Scientist: The target is a SAF domain-containing protein from Actinomycetota, and the site lies mainly on its strands and nearby loops.

The target sequence is MAAVMAVALTGRLGQSEHTSSAQTATARVTLDRPSTLRGGLMWPARVTIRARTQIVEPQVVLGAGYVRGMQLNTIEPAPADEATRGRSLALTYATLEPGDELTVYLQLQVNPDTLGRQDLSVVLEPGGDDPPASVRLPASATVLP

The starting minibinder, 63 residues long, is GEVFFLRDRDGFQYVFAFPLGDRYYFIILSYRERYDKFFPLIIEYDDRREYEERLESFRARLQ

Predicted starting complex, target first:
């Protein structure tokens, strides 16, 4: 058990993971991912939504940097619906009740020739009639040569 | 910290940006004219680069 825990901590040292969050009265949105990337790197991201009020059919809107210059290999859990929205990708999930937590696990790989800033923003867009305001979490990473 | 005031068609925003402990915060109070109320948003980063990039983004909007 100790060896497994040590390996897990070593993994953290080999890849700097950063956490950012945005919160309104509706929800807290948290993003865990590296801030610096290189071409060809396979990397994980986690998007966590903690509902503070009911969120009818939430959409998790991923910024362009998740899908342009980038391969989005897996999305877990699978969304109920997945739609391109301009340069972004919108993932629809089941309604969340107050206190519910949804964690979306992403596995990504940087295209070999991608350089510069990638928009890794996450926006929670509640659905339903007369939805509450979106929760926007601006985020970015730099792809180094 | 820094304070920003940003106007648009639908209202305005006050933005308060400051480090606190080992984290970096933006408190954004958006007034929406359509609803006649303020909508608060709190953003937290643990990464100084991200904080500085967001600061520059707000500074650029004051031109």
């Amino acid at each position: 058990m100790a060896a497994v825990m040590a390996v897990a901590l070593t993994g953290r040292l080999g890849q700097s993971e950063h956490t950012s969050s945005a919160q309104t009265a509706t929800a807290r949105v948290t993003l865990d991912r590296p801030s610096t990337l290189r071409g060809g790197l396979m990397w994980p991201a986690r998007v966590t939504i903690r509902a503070r009020t009911q969120i009818v059919e939430p959409q998790v809107v991923l910024g362009a940097g998740y899908v342009r210059g980038m391969q989005l290999n897996t999305i877990e859990p699978a969304p109920a619906d997945e739609a391109t929205r301009g340069r972004s990708l919108a993932l629809t999930y089941a309604t969340l009740e107050p206190g519910d937590e949804l964690t979306v696990y992403l596995q990504l790989q940087v295209n070999p020739d991608t350089l510069g800033r990638q928009d890794l923003s996450v926006v929670l867009e509640p659905g339903g009639d007369d939805p509450p305001a979106s929760v926007r979490l601006p985020a970015s990473a730099t792809v180094l040569p | 910290g820094e304070v920003f005031f940003l106007r648009d068609r639908d209202g305005f925003q006050y933005v308060f940006a400051f480090p606190l402990g080992d984290r970096y915060y933006f408190i954004i109070l958006s007034y929406r004219e359509r609803y006649d109320k303020f909508f608060p948003l709190i953003i937290e980063y643990d990464d100084r680069r991200e904080y500085e990039e967001r600061l520059e983004s707000f500074r650029a909007r004051l031109q």

How do they meet?

Colleague: The binder's fourth strand pairs with the target strand carrying S21 and Q23, while its first helix faces target R33, R117 and P138 to S140. All structures and outcomes here are computed, not measured.

Scientist: The first round is L41→Q + S57→E, in that strand and that helix respectively. What happens?

Colleague: The modelled interaction gets much stronger. Glutamine keeps leucine's contact with target T24 but loses A22. Serine has no steady partner, whereas glutamate forms a salt bridge with target R117. That charge pairing may explain the gain, though neither substitution is isolated. Both carry forward into the best design so far, on which each round builds.

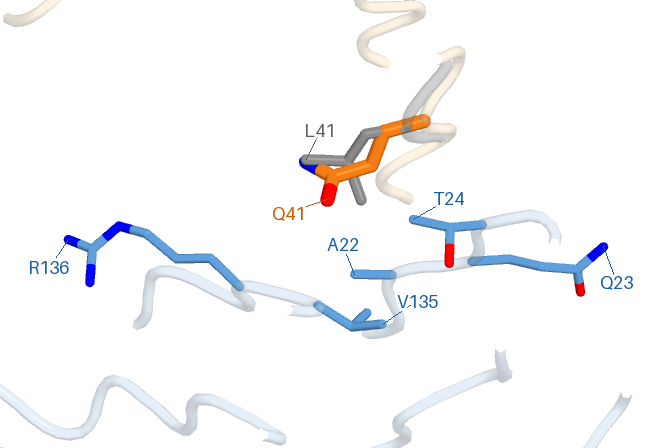
L41→Q near target A22 and T24, with the old side chain gray, the new orange and the target blue. Here and below, any dashes link polar atoms that lie close in one sampled model; the text goes by what most predictions agree on, which may be fewer bonds.

Scientist: What about R49→H + R54→Y, both in the helix?

Colleague: That scores below the best design so far. Both arginines sit near positive target residues, so replacing them looks attractive, and tyrosine adds hydrogen bonds to the backbone of target A139 and S140. But histidine loses arginine's hydrogen bonds to S140, and binder D47 loses its bond to target S35, perhaps outweighing the gains.

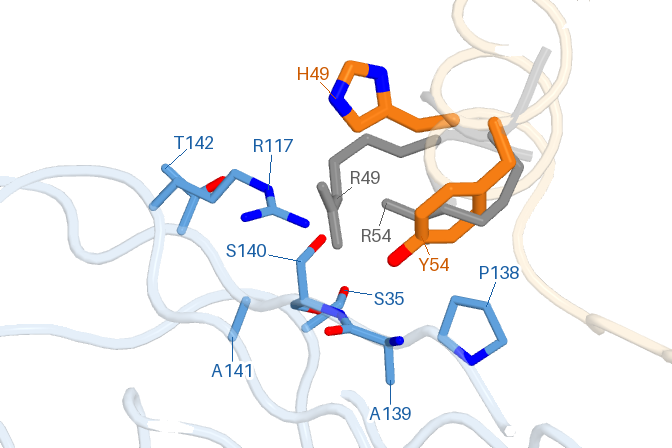
R49→H + R54→Y near target R117 and P138 to T142.

Scientist: And I43→M in the strand + R49→N?

Colleague: It underperforms in silico. Methionine keeps the contact with target A22 and also reaches P138, but the short asparagine finds no steady partner. The extra packing apparently cannot make up for lost hydrogen bonds to target S140 and S35.

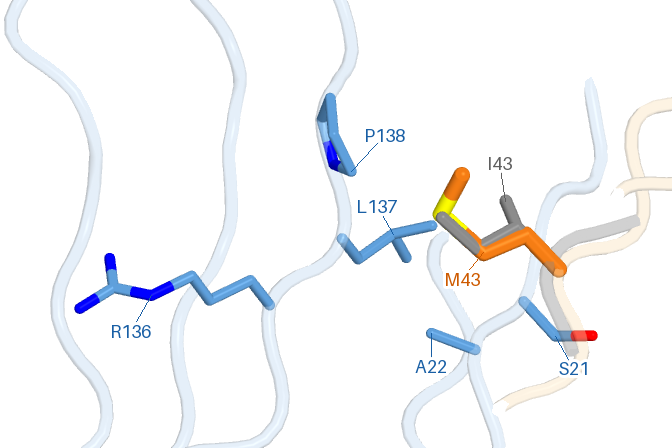
I43→M beside target A22 and P138.

Scientist: How does Y45→F + E53→L fare, in strand and helix?

Colleague: It is predicted to be strongly deleterious, and its placement is unreliable. Phenylalanine lacks the hydroxyl that bonds to the backbone of target P138, and leucine cannot reproduce glutamate's salt bridge with target R117. Either loss could matter.

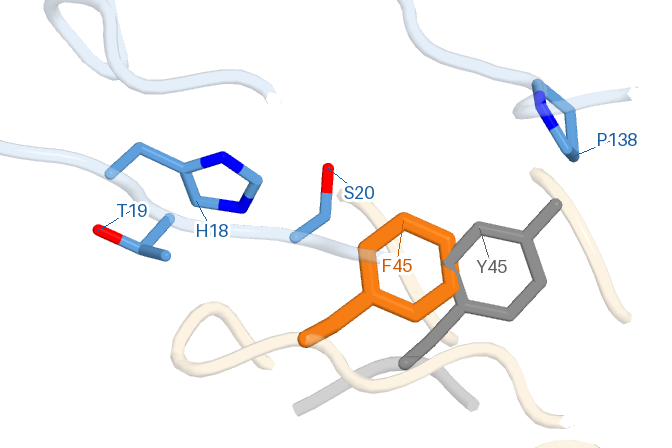
Y45→F near target S20 and P138.

Scientist: Next is I43→Y + D46→N, the latter in the loop after the strand.

Colleague: The modelled interaction gets much weaker. Tyrosine gains a hydrogen bond to the backbone of target R136. Asparagine holds target T19 but loses aspartate's packing and hydrogen bond with H18, which may prefer a carboxylate. Binder Y45 also loses its bond to target P138.

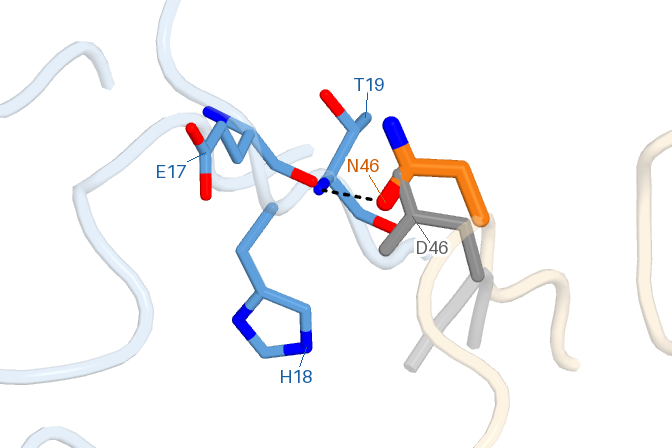
D46→N beside target H18 and T19.

Scientist: What does I42→F + E53→T do?

Colleague: It is predicted to be neutral and is not kept. Binder position 42 bonds to target Q23 through the backbone, which phenylalanine does too. Threonine only grazes target R117, giving up the salt bridge and the bond to S140. Those contacts seem dispensable here, possibly because binder E57 also pairs with R117.

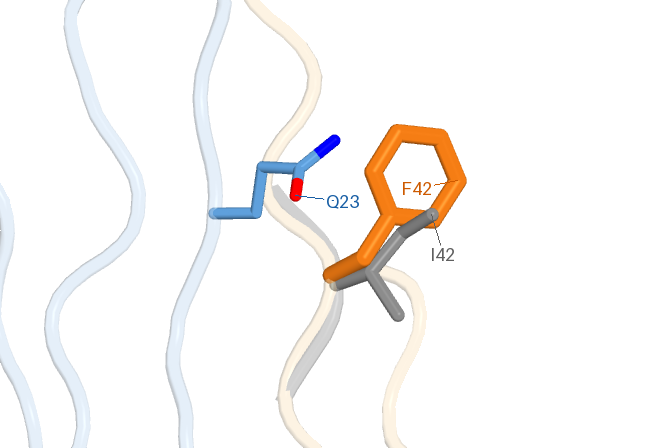
I42→F beside target Q23.

Scientist: And D46→S + E50→H, in loop and helix?

Colleague: That scores far below the best design so far, with no dependable bound arrangement. It removes both the aspartate that bonds to target H18 and the glutamate that pairs with target R33, so lost acidic anchors are a plausible cause.

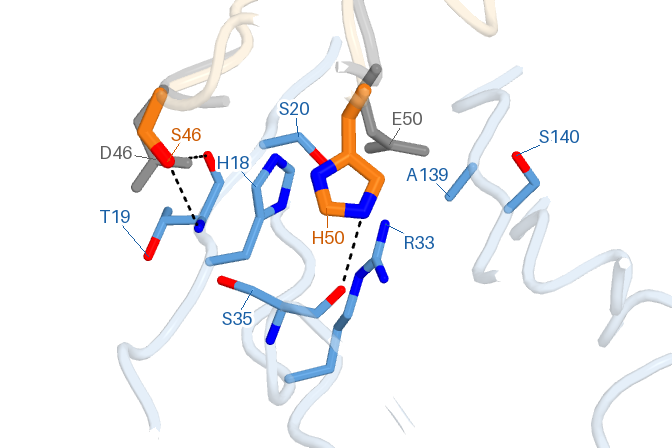
D46→S + E50→H near target H18, T19, R33 and S140.

Scientist: What about D46→T + R49→K?

Colleague: The modelled interaction weakens. Threonine retains target T19 but lets go of H18. Lysine preserves arginine's charge without its hydrogen bonds to target S140, suggesting that positive charge alone is not enough there.

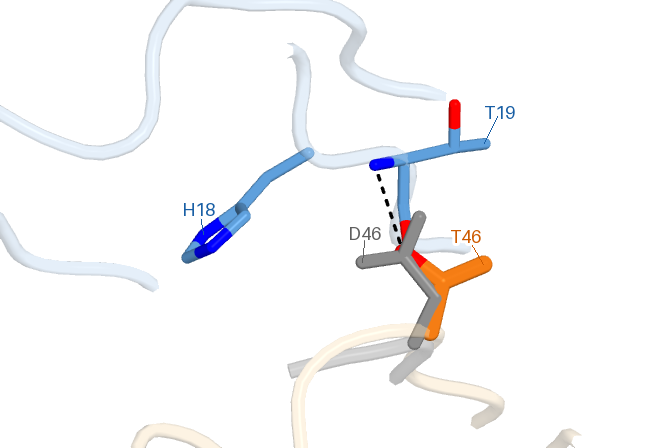
D46→T beside target H18 and T19.

Scientist: Then E44→R in the strand + D46→S?

Colleague: It underperforms badly in silico. Backbone pairing with target S21 and T19 survives, but the salt bridge to target R28 and the H18 contacts disappear, as does binder E57's bridge to target R117. Strand pairing alone seems insufficient.

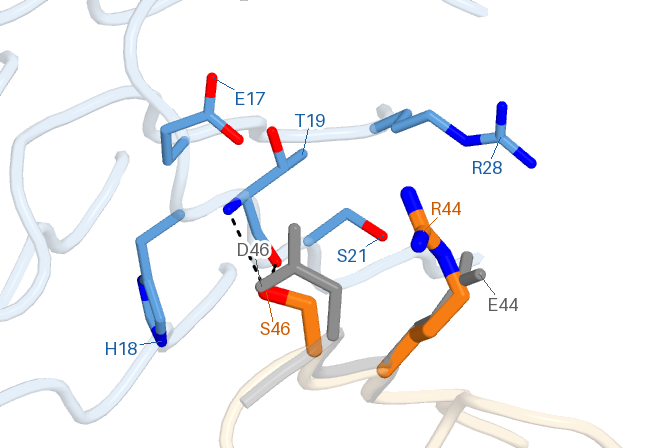
E44→R + D46→S near target H18, T19, S21 and R28.

Scientist: How about Y45→F + R49→Y?

Colleague: It is predicted to be strongly deleterious. Phenylalanine still rests against target S20 but cannot hydrogen-bond to P138, and the new tyrosine loses arginine's hold on target S140. This points toward the binder's Y45 hydroxyl mattering, without isolating it.

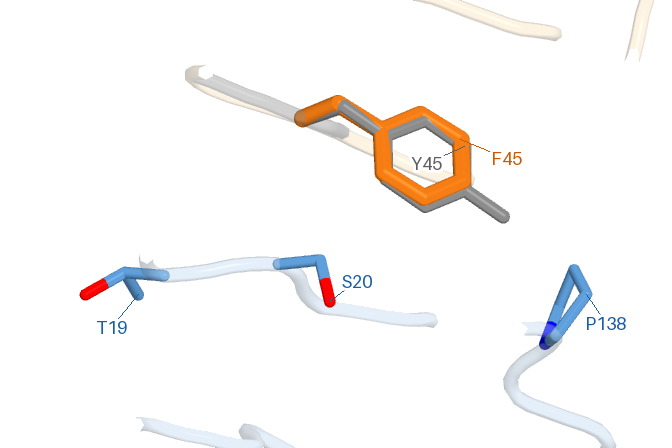
Y45→F beside target T19, S20 and P138.

Scientist: And the strand neighbours, E44→L + Y45→H?

Colleague: They score far below the best design so far, and the new contacts are too uncertain to read. Leucine cannot form a salt bridge with target R28, and histidine may be too short to span target S20 and P138 as tyrosine does.

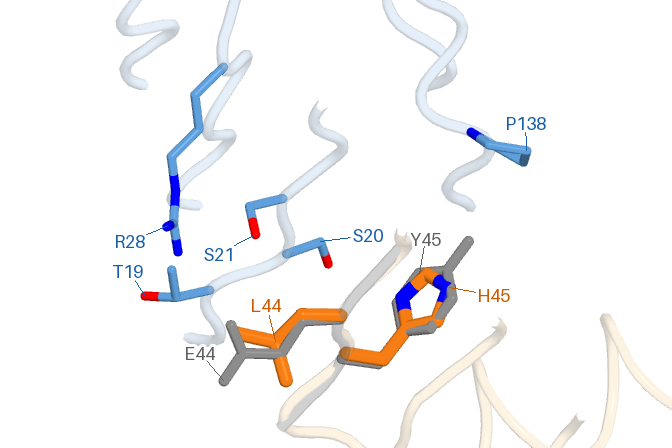
E44→L + Y45→H overlaid on the earlier design's pose, near target S20, R28 and P138.

Scientist: What comes of I43→L + E50→I?

Colleague: The modelled interaction gets much weaker, with no trustworthy placement. Leucine is a conservative change beside target A22. The likelier cause is isoleucine, a nonpolar group where glutamate engages target R33 and the backbone of S140.

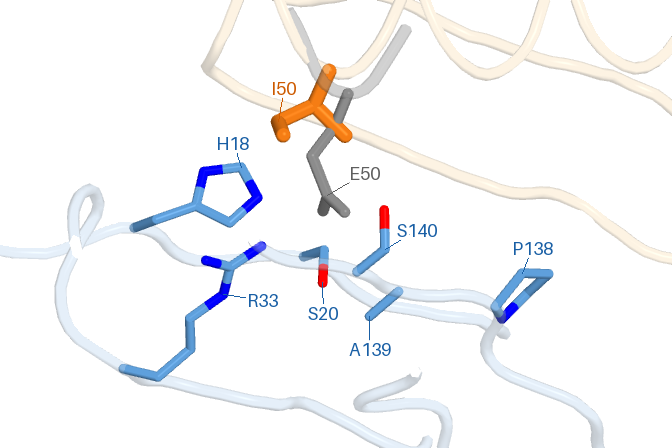
E50→I near target R33, A139 and S140.

Scientist: And R49→G + E50→G?

Colleague: That underperforms severely in silico, and the binder's position is again uncertain. Glycines remove the side chains that reach target R33 and S140, and two in succession may also loosen the helix.

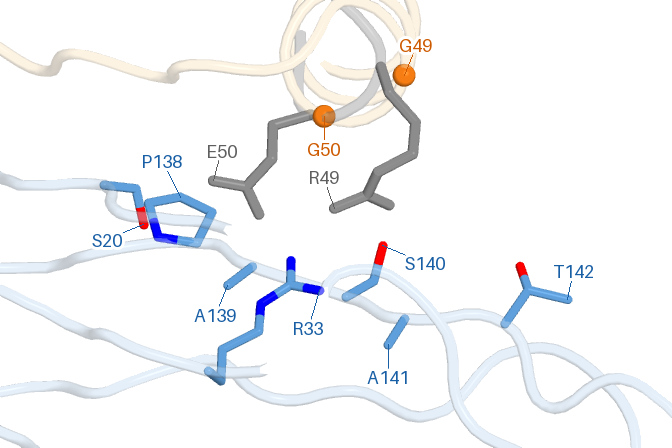
R49→G + E50→G near target R33 and P138 to T142.

Scientist: What about R49→E + R54→Q?

Colleague: It is predicted to be deleterious. Positive charges leave the vicinity of target R33 and R117, but glutamate finds no lasting partner and glutamine only brushes target P138 and A139. The arginines' hydrogen bonding and packing may be worth more than the repulsion costs.

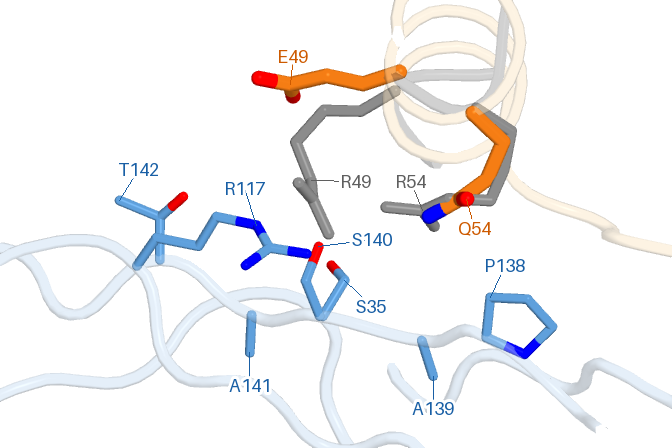
R49→E + R54→Q near target R117, P138 and S140.

Scientist: How does Q41→L + E50→D do?

Colleague: It scores below the best design so far. Restoring leucine recovers the contact with target A22. Aspartate keeps the salt bridge to target R33 but loses A139 and the S140 backbone, so glutamate's length probably matters alongside its charge.

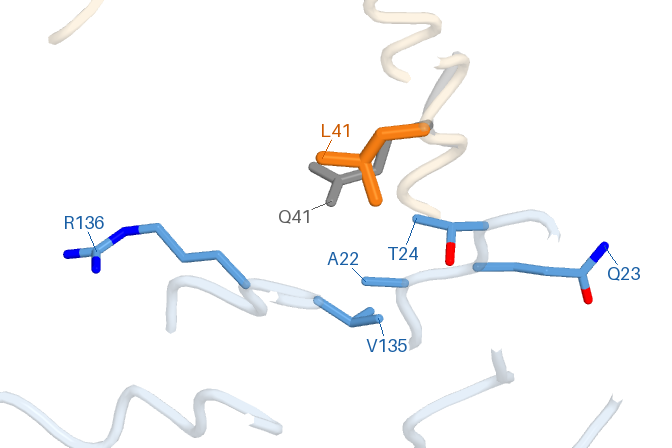
Q41→L beside target A22 and T24.

Scientist: And I42→T + E50→D?

Colleague: The modelled interaction gets much weaker. Threonine preserves the backbone bond to target Q23, aspartate again holds only target R33, and binder D47 loses target S35. The contacts do not clearly explain why this drop is larger.

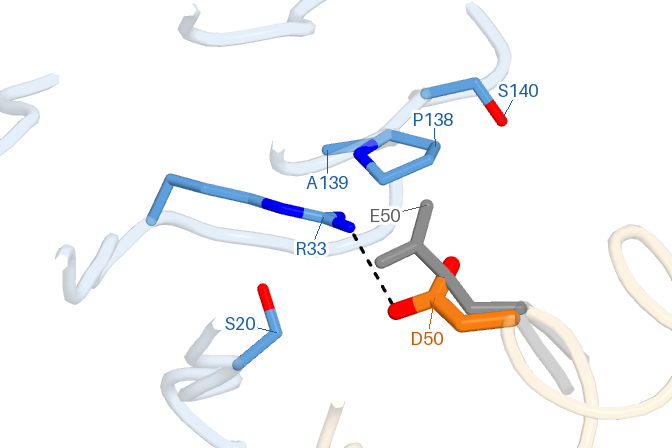
E50→D near target R33, A139 and S140.

Scientist: What about R32→Y in the third strand + E44→T?

Colleague: It outperforms the best design so far in silico, and both substitutions are kept. Arginine has no steady contact, whereas tyrosine packs against target P132, joined by binder Y35. Threonine keeps the backbone bond to target S21 while giving up the R28 salt bridge. Aromatic rings sit well against proline and threonine suits strands, so either may contribute.

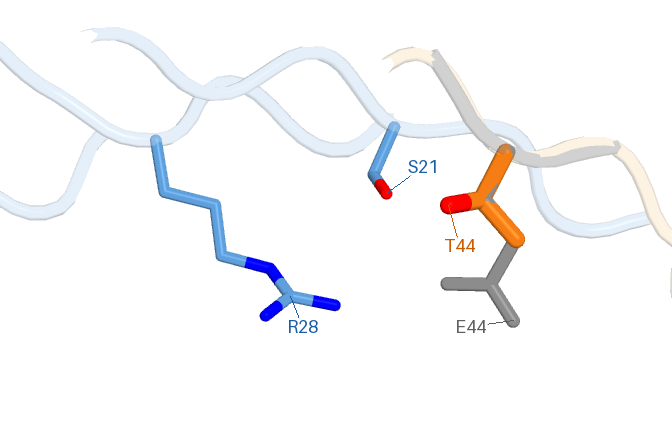
E44→T beside target S21 and R28.

Scientist: Which design is best overall?

Colleague: The one with R32→Y + L41→Q + E44→T + S57→E. It scores far above the start, with a confidently predicted interface.

Its sequence is GEVFFLRDRDGFQYVFAFPLGDRYYFIILSYYERYDKFFPQIITYDDRREYEERLEEFRARLQ

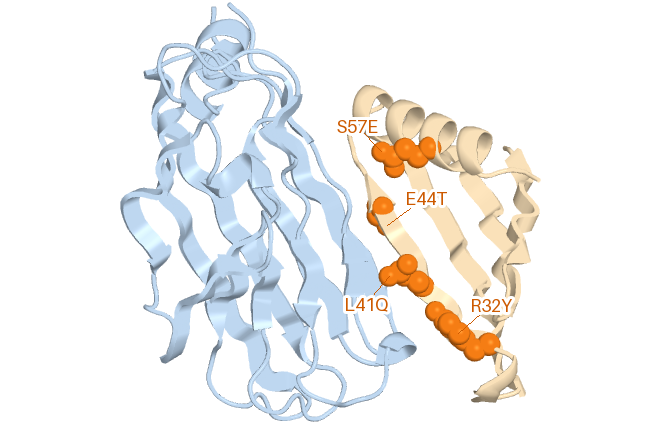
The final complex, with the target pale blue, the binder pale orange and the changed side chains as orange spheres.

Scientist: So what does this target want from a binder?

Colleague: The predictions favor backbone pairing with target T19, S21 and Q23, supported by polar side chains of the right reach. On the binder, that means Y45's hydroxyl for target P138, aspartates at 46 and 47 for target H18 and S35, arginine at 49 for target S140, and glutamate at 50 for target R33 and S140. They also favor aromatics against target P132, an acid near target R117, and binder R54 against target P138.

Binder positions 42, 44 and 53 accept some changes. Avoid shortening or neutralizing binder E50, replacing Y45 or D46, or removing the helix arginines just because like charges lie nearby. Since the substitutions come in pairs, each single-position preference remains an inference.